# Nanobody variants against a ferritin-like protein from Paraburkholderia

Target, a ferritin-like domain-containing protein (possibly one domain of it): MTKPNEHLVDWLRDAYAIEKQAESMLKAQSSRLEHYPELRQRIDQHLEETLCQQALLEGCLDRLGSSPSAMKDLTGRIAAFGQAVGGMTMTDEVVRGAMRGYVFEQAELASYTALIAAARAVGDAKAVQCCEQMLPQELEMGRWLLDYLPDIVAAYMSRSADGRDDAKR

Starting nanobody, numbered sequentially: EVQLQASGGGLVQPGGSLRLSCAASGITDSILFISWYRQAPGKQREVVATIWDDGETTYQDSVEGRFTISRDMAKNTVYLQMNSLKPEDTAVYFCNAIVTFPSLKQYWGQGTQVTVSS

The predicted pose of the binder on its target:
């Protein structure tokens, strides 16, 4: 039977891996956006937030004695997923990217909510503090994407109606 | 906003000692922890030591027992005392601060070179 603190460490490792995946996805999205500057700016801002979240999670895991070799294994799994998202080149990818981004943020929100509950259950106040720092950023990114999605769609539809080949990005 | 100024690098023989300093300025009372990172030529940047706002410290296995991270609250300065230096400790060292208010952000200092050679 896995002890409760081993579950917490495993789930923190998973959160770190997810944040590495987020980094790859955000970089790919930012590099492909040419005609949606507000979206690109928000993505670049969230990339900085994601990098900070990785550093915070690393500090938290270091405190719990987690090995760098275990993180290497998780990093490999994440690169494969990030490649699938970042390689998309088709017509409505700016819209689909925003939609996928929103769903990704909701998954992160759920993950940190579960992590906070787990950290409280084992009495690890520092882990609670660390995970609570993540929630506002993921919540705000998700809210922003959902709120901005109609504007992205309107811009895409307008550019497509003009026959522009670059509307997709 | 936080600004970090790292200093104290240099050339030293194996077995020698150096003390790195990371002076923090700006709004520093929201720093959750400060870490020293290092990056050797051709390698990824890696965390070496961390000191939390409550004084708890952590170390990379390869430096534990040789390096000591500490702070001077009056000077807003974090130190890395590096003893028993080995050639594999040669790297550019950077300090990093994780800040929680008004929002979660990280800040980097400029690197300081540490070279250990005979």
């Amino acid at each position: 039977m896995t002890k409760p603190n081993e579950h917490l460490v495993d789930w923190l490792r998973d959160a770190y891996a997810i944040e590495k995946q987020a980094e790859s996805m955000l970089k790919a999205q930012s590099s492909r956006l040419e005609h949606y500057p507000e979206l690109r700016q928000r993505i670049d801002q969230h990339l900085e937030e994601t990098l900070c979240q990785q550093a915070l999670l690393e500090g938290c895991l270091d405190r719990l004695g987690s090995s760098p070799s275990a993180m290497k294994d998780l990093t490999g799994r994440i690169a494969a997923f990030g490649q699938a998202v970042g390689g998309m080149t088709m017509t409505d990818e700016v819209v689909r990217g925003a939609m996928r981004g929103y769903v990704f943020e909701q998954a992160e929100l759920a993950s940190y909510t579960a992590l906070i509950a787990a950290a409280r259950a084992v009495g690890d106040a520092k882990a609670v503090q660390c995970c609570e720092q993540m929630l506002p950023q993921e919540l705000e990114m998700g809210r922003w994407l959902l709120d901005y999605l109609p504007d992205i769609v309107a811009a895409y539809m307008s550019r497509s109606a003009d026959g522009r080949d670059d509307a997709k990005r | 906003e936080v600004q970090l100024q790292a200093s104290g690098g240099g050339l030293v023989q194996p077995g020698g000692s150096l003390r790195l300093s990371c002076a923090a300025s700006g709004i520093t009372d929201s720093i959750l922890f400060i870490s020293w990172y290092r990056q050797a030529p051709g390698k990824q940047r890696e965390v070496v030591a961390t000191i939390w706002d409550d004084g708890e410290t952590t170390y990379q296995d390869s430096v534990e027992g040789r390096f000591t991270i500490s702070r001077d609250m009056a000077k807003n300065t974090v130190y890395l005392q590096m003893n028993s230096l080995k050639p594999e400790d040669t790297a550019v060292y950077f300090c990093n601060a994780i800040v929680t208010f008004p929002s979660l952000k990280q800040y980097w200092g400029q690197g300081t070179q540490v070279t250990v050679s005979s």

Every structure and every outcome below was computed by a model, not measured at the bench.

## CDR3 and CDR2 at the helical face

The first variant carried L104->F in CDR3 of the starting design, which served as the parent. L104 lay against target residues C52, Q53, L56, Q133 and Q137, and its backbone hydrogen-bonded to Q137. Carrying L104->F, the binder was predicted to be much weaker than the parent. The model gave no reliable placement for F104, so its contacts cannot be described. The likely reason is size: a phenylalanine ring is bulkier than leucine and may not fit the same space.

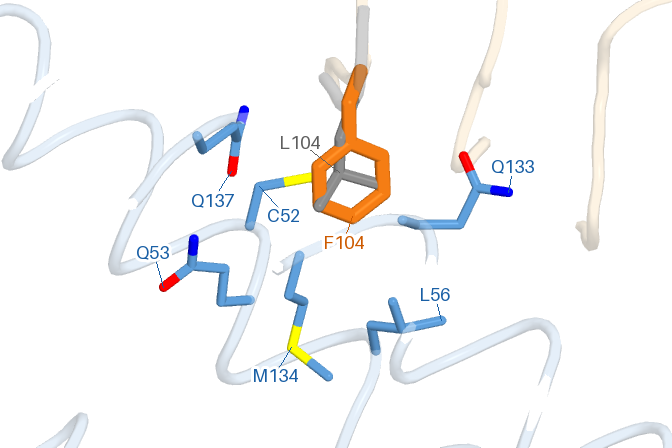
Close-up of L104->F with target residues C52, Q53, L56, Q133, M134 and Q137; the old side chain is gray, the new one orange and the target blue. Only one of the repeated predictions is pictured each time, with dashes for its possible hydrogen bonds; the text counts only contacts that most of the models share.

The next substitution was E56->W in CDR2. In the parent, E56 lay against target R63 and formed a salt bridge with target K126. What happened to predicted binding with E56->W was that it went up, and W56 was carried forward into a new parent. W56 still contacted R63 but gave up the salt bridge. Binder D53 now paired with K126, while D54 switched its salt bridge from K126 to R63. Plausibly, the broad aromatic side chain covered R63 while the two aspartates answered the target's positive charges.

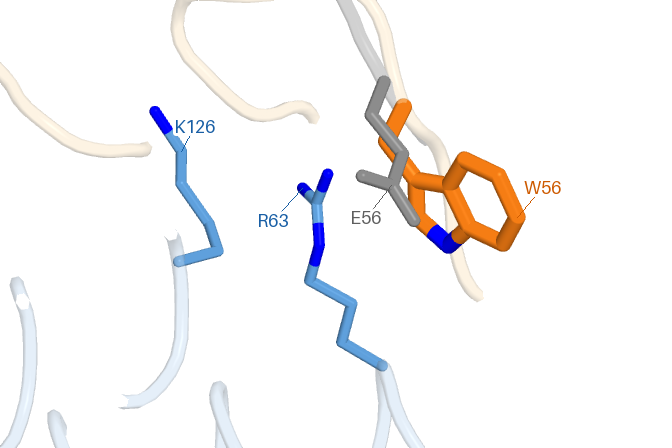
Close-up of E56->W with target residues R63 and K126.

In CDR3, Q106->I replaced a polar side chain that rested against target C52. Q106->I was predicted to make binding much weaker, and the parent stood. I106 still met C52, so that contact does not explain the drop, although the neighbouring L104 lost its contact with target Q53. One possible reason is the loss of glutamine's polarity.

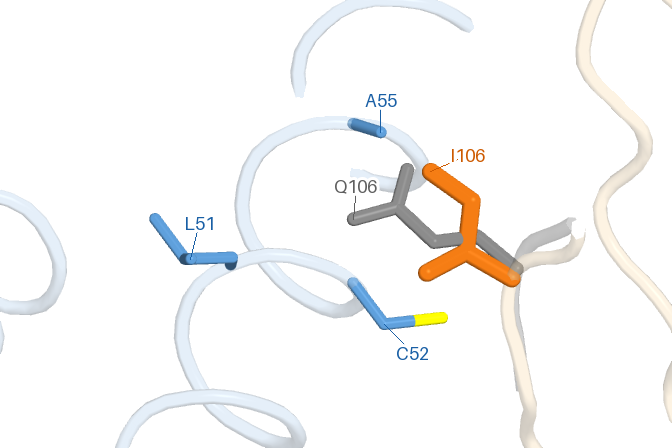
Close-up of Q106->I with target residues L51, C52 and A55.

A four-part variant followed: L32->K/T58->S/K105->S/Q106->S. In the parent, L32 in CDR1 only grazed target L56, K126, Q129 and C130. T58 in CDR2 contacted D62, K105 in CDR3 skimmed C52, and Q106 lay against C52. Against the target, the set made for a binder predicted to be about as good as the parent, and it was not carried forward. K32 sat near the like-charged K126, S58 kept only a marginal contact with D62, and S105 and S106 stayed near C52. Elsewhere, D54 added a salt bridge with K126 and I98 reached A55, while W52 lost its contact with K126. These gains and losses may have offset one another, but the four effects cannot be separated.

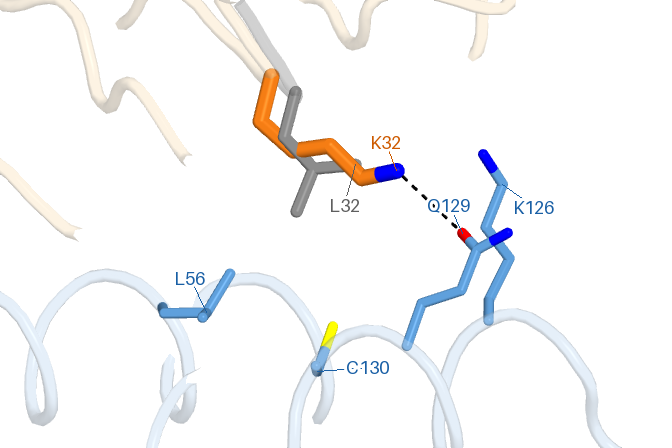
Close-up of L32->K with target residues L56, K126, Q129 and C130.

## The CDR2 tryptophan and its surroundings

W52->F tested the large aromatic residue in CDR2. W52 spanned target G59, C60, R63, K126 and C130. For W52->F, predicted binding to the target was far lower, so W52 was retained. No dependable pose emerged for F52. Phenylalanine is aromatic too, but it is smaller and lacks tryptophan's polar ring nitrogen, so it may cover this surface less well.

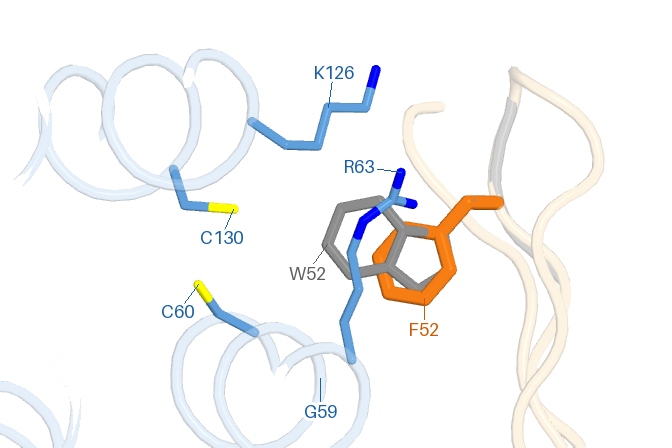
W52->F laid onto the parent's pose, with target residues G59, C60, R63, K126 and C130.

The next variant combined F33->M/W52->D/I98->M/L104->Q. F33 in CDR1 contacted target L56 and G59, and W52 covered the surface just described. I98 in CDR3 lightly met C52, A55 and L56, and L104 held its CDR3 site with its backbone bond to Q137. As a variant of the parent, this set was predicted to be a far weaker binder of the target, and it was dropped. The model could not place the new side chains with confidence. Losing tryptophan's aromatic surface may have contributed, but the set does not isolate any one cause.

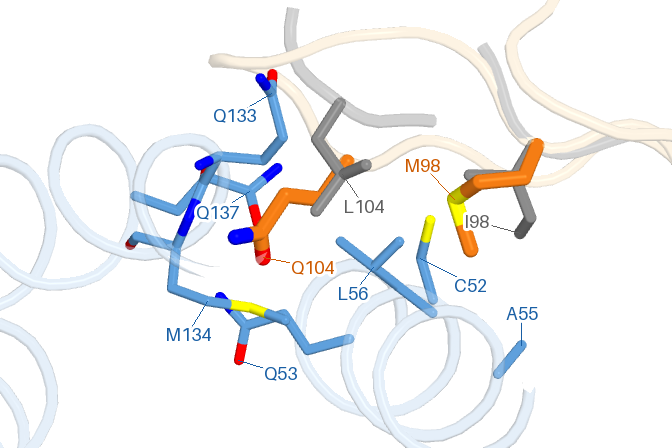
L104->Q and I98->M laid onto the parent's pose, with target residues C52, Q53, A55, L56, Q133, M134 and Q137.

T28->I/W52->F/W56->E/T57->A came next. T28 in CDR1 and T57 in CDR2 had no steady contact with the target, while W52 and W56 both contacted R63, W52 as part of its wider footprint. Carrying this set, the binder was predicted to be much weaker than the parent, which remained in place. Again the pose was too uncertain to read. W52->F had already failed alone, so it may account for much of the loss; the other three shares are unknown.

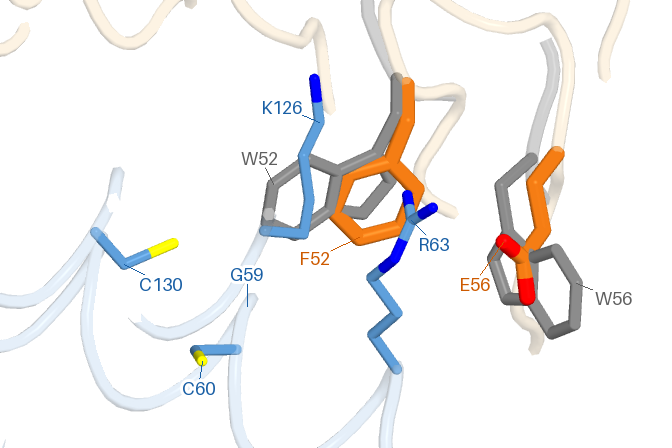
W52->F and W56->E laid onto the parent's pose, with target residues G59, C60, R63, K126 and C130.

D54->L changed the CDR2 aspartate that formed a salt bridge with target R63. What happened to predicted binding with D54->L was that it fell sharply, and D54 stayed. L54 had no trustworthy placement. Leucine carries no charge, so it cannot answer the positive charge of R63, which is the likely reason.

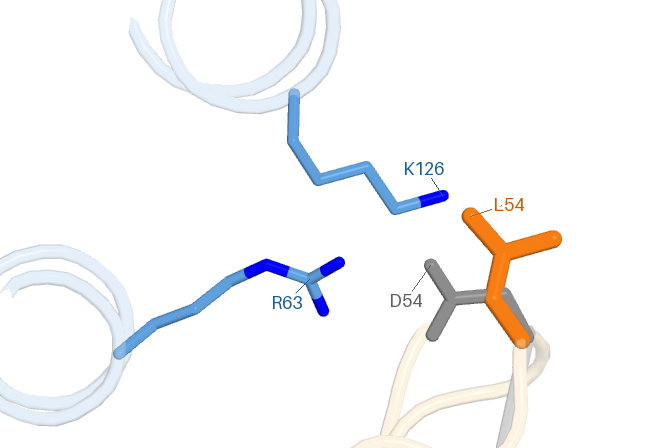
D54->L laid onto the parent's pose, with target residues R63 and K126.

## CDR1, CDR2 and the CDR3 anchor

The following variant joined L32->M/F33->M/W56->I/L104->R. L32 made marginal contacts around target K126 and Q129, F33 met L56 and G59, W56 covered R63, and L104 touched C52, Q53, L56, Q133 and Q137. This set was predicted to make binding much weaker and was not kept. No clear interface was modelled. A long, charged arginine in place of leucine may suit the site at 104 poorly, but any of the four changes could have contributed.

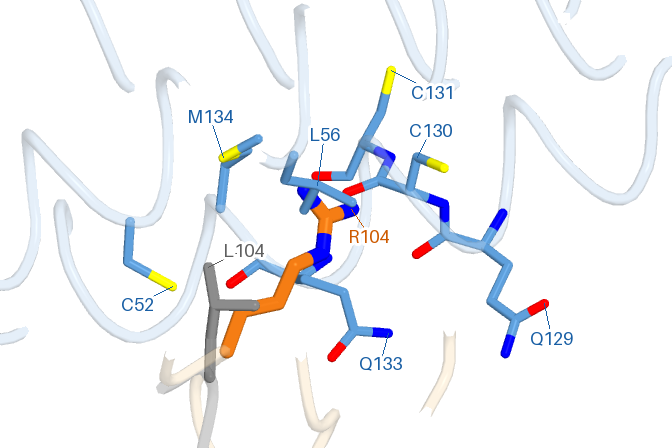
L104->R laid onto the parent's pose, with target residues C52, L56, Q129, C130, C131, Q133 and M134.

W52->E put an acidic side chain where W52 had met G59, C60, R63, K126 and C130 of the target. Against the target, W52->E made for a binder predicted to be far worse, and the parent was unchanged. E52 could not be placed reliably. A negative charge might seem suited to nearby R63 and K126, but it apparently did not make up for the lost aromatic surface.

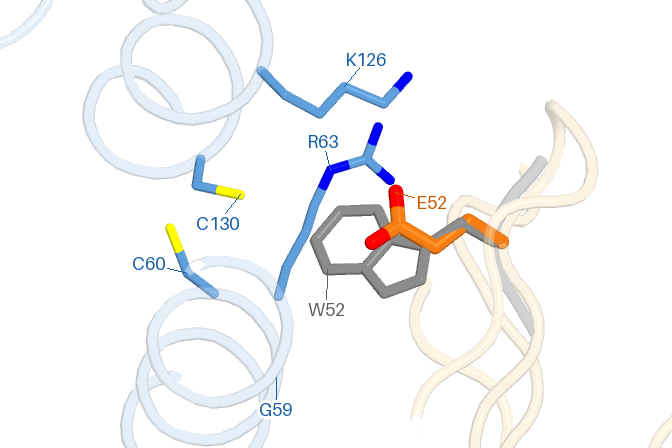
W52->E laid onto the parent's pose, with target residues G59, C60, R63, K126 and C130.

## CDR3 against Q133 and its neighbours

T100->A shortened a CDR3 side chain that lay against target Q133. For T100->A, predicted binding was far lower, and T100 was kept. A100 retained only a slight contact with Q133, although I98 moved into fuller contact with C52. Alanine is smaller and lacks threonine's hydroxyl, and either difference may matter.

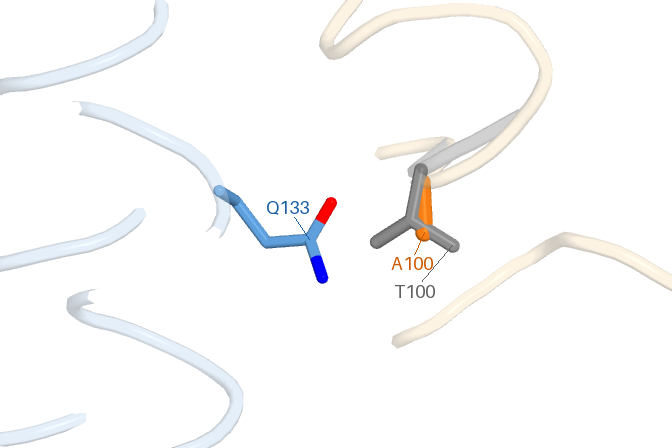
Close-up of T100->A with target residue Q133.

T100->P then tested a different side chain at the same contact with Q133. As a variant of the parent, T100->P was predicted to be a far weaker binder of the target, so threonine stayed again. P100 did keep its contact with Q133, so contact alone does not explain the result. Like alanine, proline lacks the hydroxyl, which may be the shared fault.

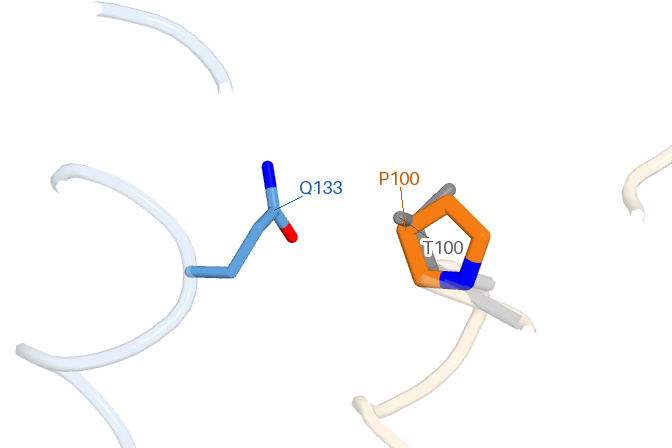
Close-up of T100->P with target residue Q133.

L32->Y/F33->Y/I98->N/L104->Y altered CDR1 and CDR3 together. L32 and I98 made light contacts, F33 met target L56 and G59, and L104 was the broadly contacting residue of the four. Carrying these substitutions, the binder was predicted to be much weaker than the parent, and none was adopted. The model offered no firm pose. The bulk of Y104 is one possible cause, but it cannot be separated from the rest.

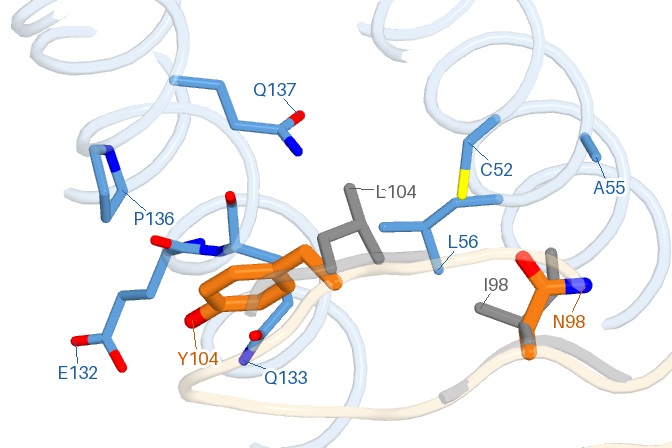
L104->Y and I98->N laid onto the parent's pose, with target residues C52, A55, L56, E132, Q133, P136 and Q137.

L104->F was then tried again, this time with W56 in the parent. L104 still had its contacts with C52, Q53, L56, Q133 and Q137, and its backbone bond to Q137. What happened to predicted binding with L104->F was that it dropped steeply, leaving L104 in place. F104 again had no confident placement. The ring's size remains the simplest explanation, and W56 did not relieve the problem.

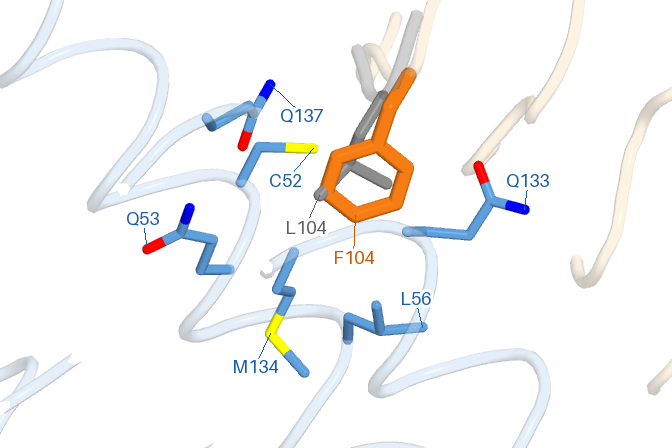
Close-up of L104->F with target residues C52, Q53, L56, Q133, M134 and Q137.

## CDR2 charges and CDR3 together

F33->L/D53->E/D54->T/L104->R changed all three loops. F33 met target L56 and G59, D53 and D54 formed salt bridges with K126 and R63 respectively, and L104 held its usual site. The set was predicted to make binding much weaker and was discarded. No reliable contacts could be read. D53->E preserves charge but D54->T removes it, so a lost charge pairing with R63 may have contributed, alongside the other changes.

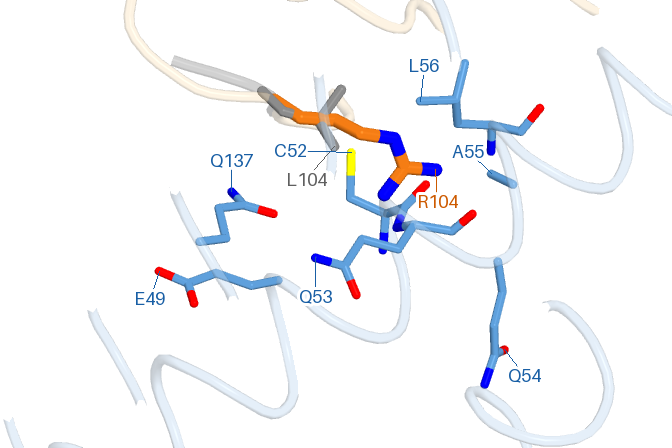
L104->R laid onto the parent's pose, with target residues E49, C52, Q53, Q54, A55, L56 and Q137.

K105->R swapped one basic CDR3 residue for another. K105 had only brushed against target C52. Against the target, K105->R made for a better predicted binder, and R105 joined W56 in the new parent. R105 touched C52 just as lightly, so the contacts do not explain the gain.

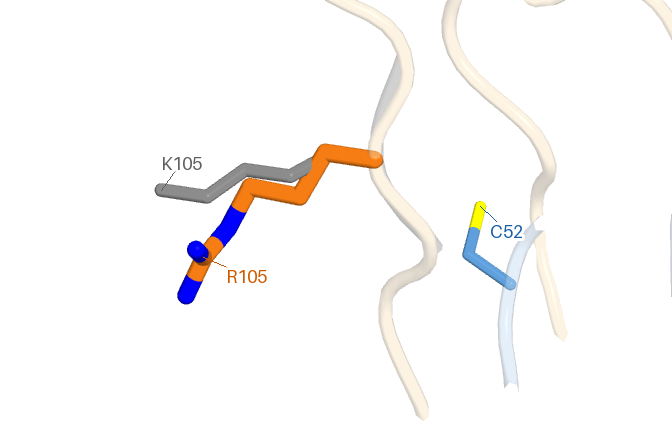
Close-up of K105->R with target residue C52.

D54->T/L104->Y/R105->K/Q106->E came next. D54 paired with target R63, L104 had its broad contacts and backbone bond, R105 grazed C52, and Q106 lay against C52. For this set, predicted binding was far lower, and the parent stood. Its pose was unresolved. Removing the negative charge at 54 may have hurt, but the combination leaves the blame shared.

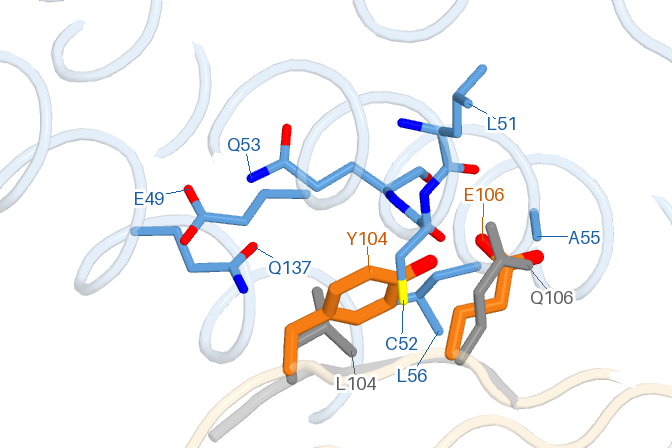
L104->Y and Q106->E laid onto the parent's pose, with target residues E49, L51, C52, Q53, A55, L56 and Q137.

T28->I/W56->R/L104->P/R105->K drew on all three loops. T28 had no steady target contact, W56 covered R63, L104 met C52, Q53, L56, Q133 and Q137, and R105 skimmed C52. As a variant of the parent, this set was predicted to be a stronger binder of the target, and all four substitutions were carried forward. R56 contacted R63 and its side chain hydrogen-bonded to R63's backbone, despite the like charges. P104 lost C52 and Q53 but kept L56, Q133, Q137 and the backbone bond to Q137. T58 gained R63, and I98 gained C52 and A55, while F33 lost G59 and W52 lost C60. Proline's compact, nonpolar side chain may suit site 104, but the gain belongs to the set as a whole.

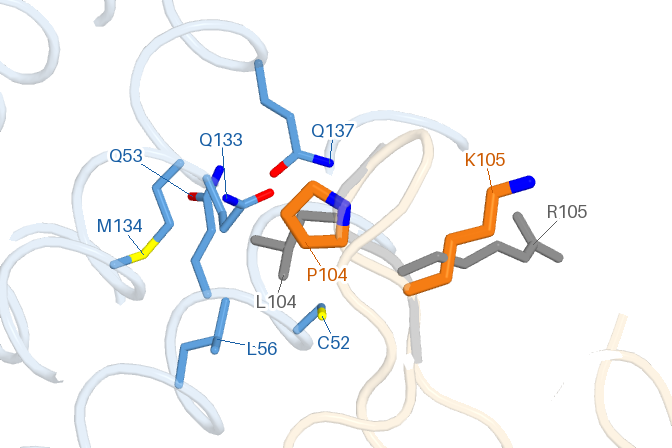
Close-up of L104->P and R105->K with target residues C52, Q53, L56, Q133, M134 and Q137.

## The final interface

This last variant was the overall best, predicted to bind far better than the starting design. It differs from that design by T28->I/E56->R/L104->P, with position 105 back to lysine.

Final nanobody: EVQLQASGGGLVQPGGSLRLSCAASGIIDSILFISWYRQAPGKQREVVATIWDDGRTTYQDSVEGRFTISRDMAKNTVYLQMNSLKPEDTAVYFCNAIVTFPSPKQYWGQGTQVTVSS

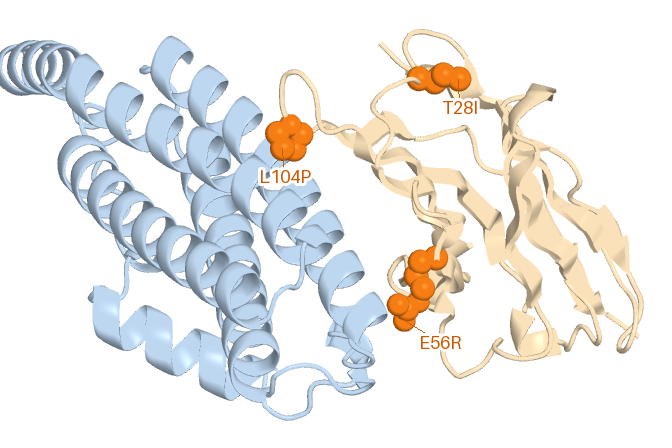
The whole final complex, with the target pale blue, the binder pale orange and the side chains that differ from the start shown as orange spheres.

## What this target wants from a binder

The predictions favor a broad aromatic side chain at binder position 52, over target G59, R63, K126 and C130. Tryptophan is the residue to keep: phenylalanine and glutamate each failed alone. Next to it, the positive charges of R63 and K126 favor acidic partners. D54 should stay, since leucine alone was strongly disfavored; D53 looks useful but was never tested singly. Position 56 is more flexible. Tryptophan improved on glutamate, and arginine worked within the final set.

In CDR3, position 104 favors a compact, nonpolar residue that keeps the backbone bond to Q137. Leucine served well and proline belonged to the best set. Phenylalanine is best avoided; tyrosine, glutamine and arginine appeared only in failing combinations. T100 should be kept against Q133, as neither alanine nor proline replaced it. Position 106, beside C52, favors an uncharged polar residue: glutamine worked, serine was tolerated within a set, and isoleucine was harmful. Position 105 accepts either basic residue, with arginine better in the only direct comparison.

The evidence is thinner for F33, L32 and I98, which changed only in combinations. Keeping F33 and I98 against L56 is the cautious choice, not a proven need.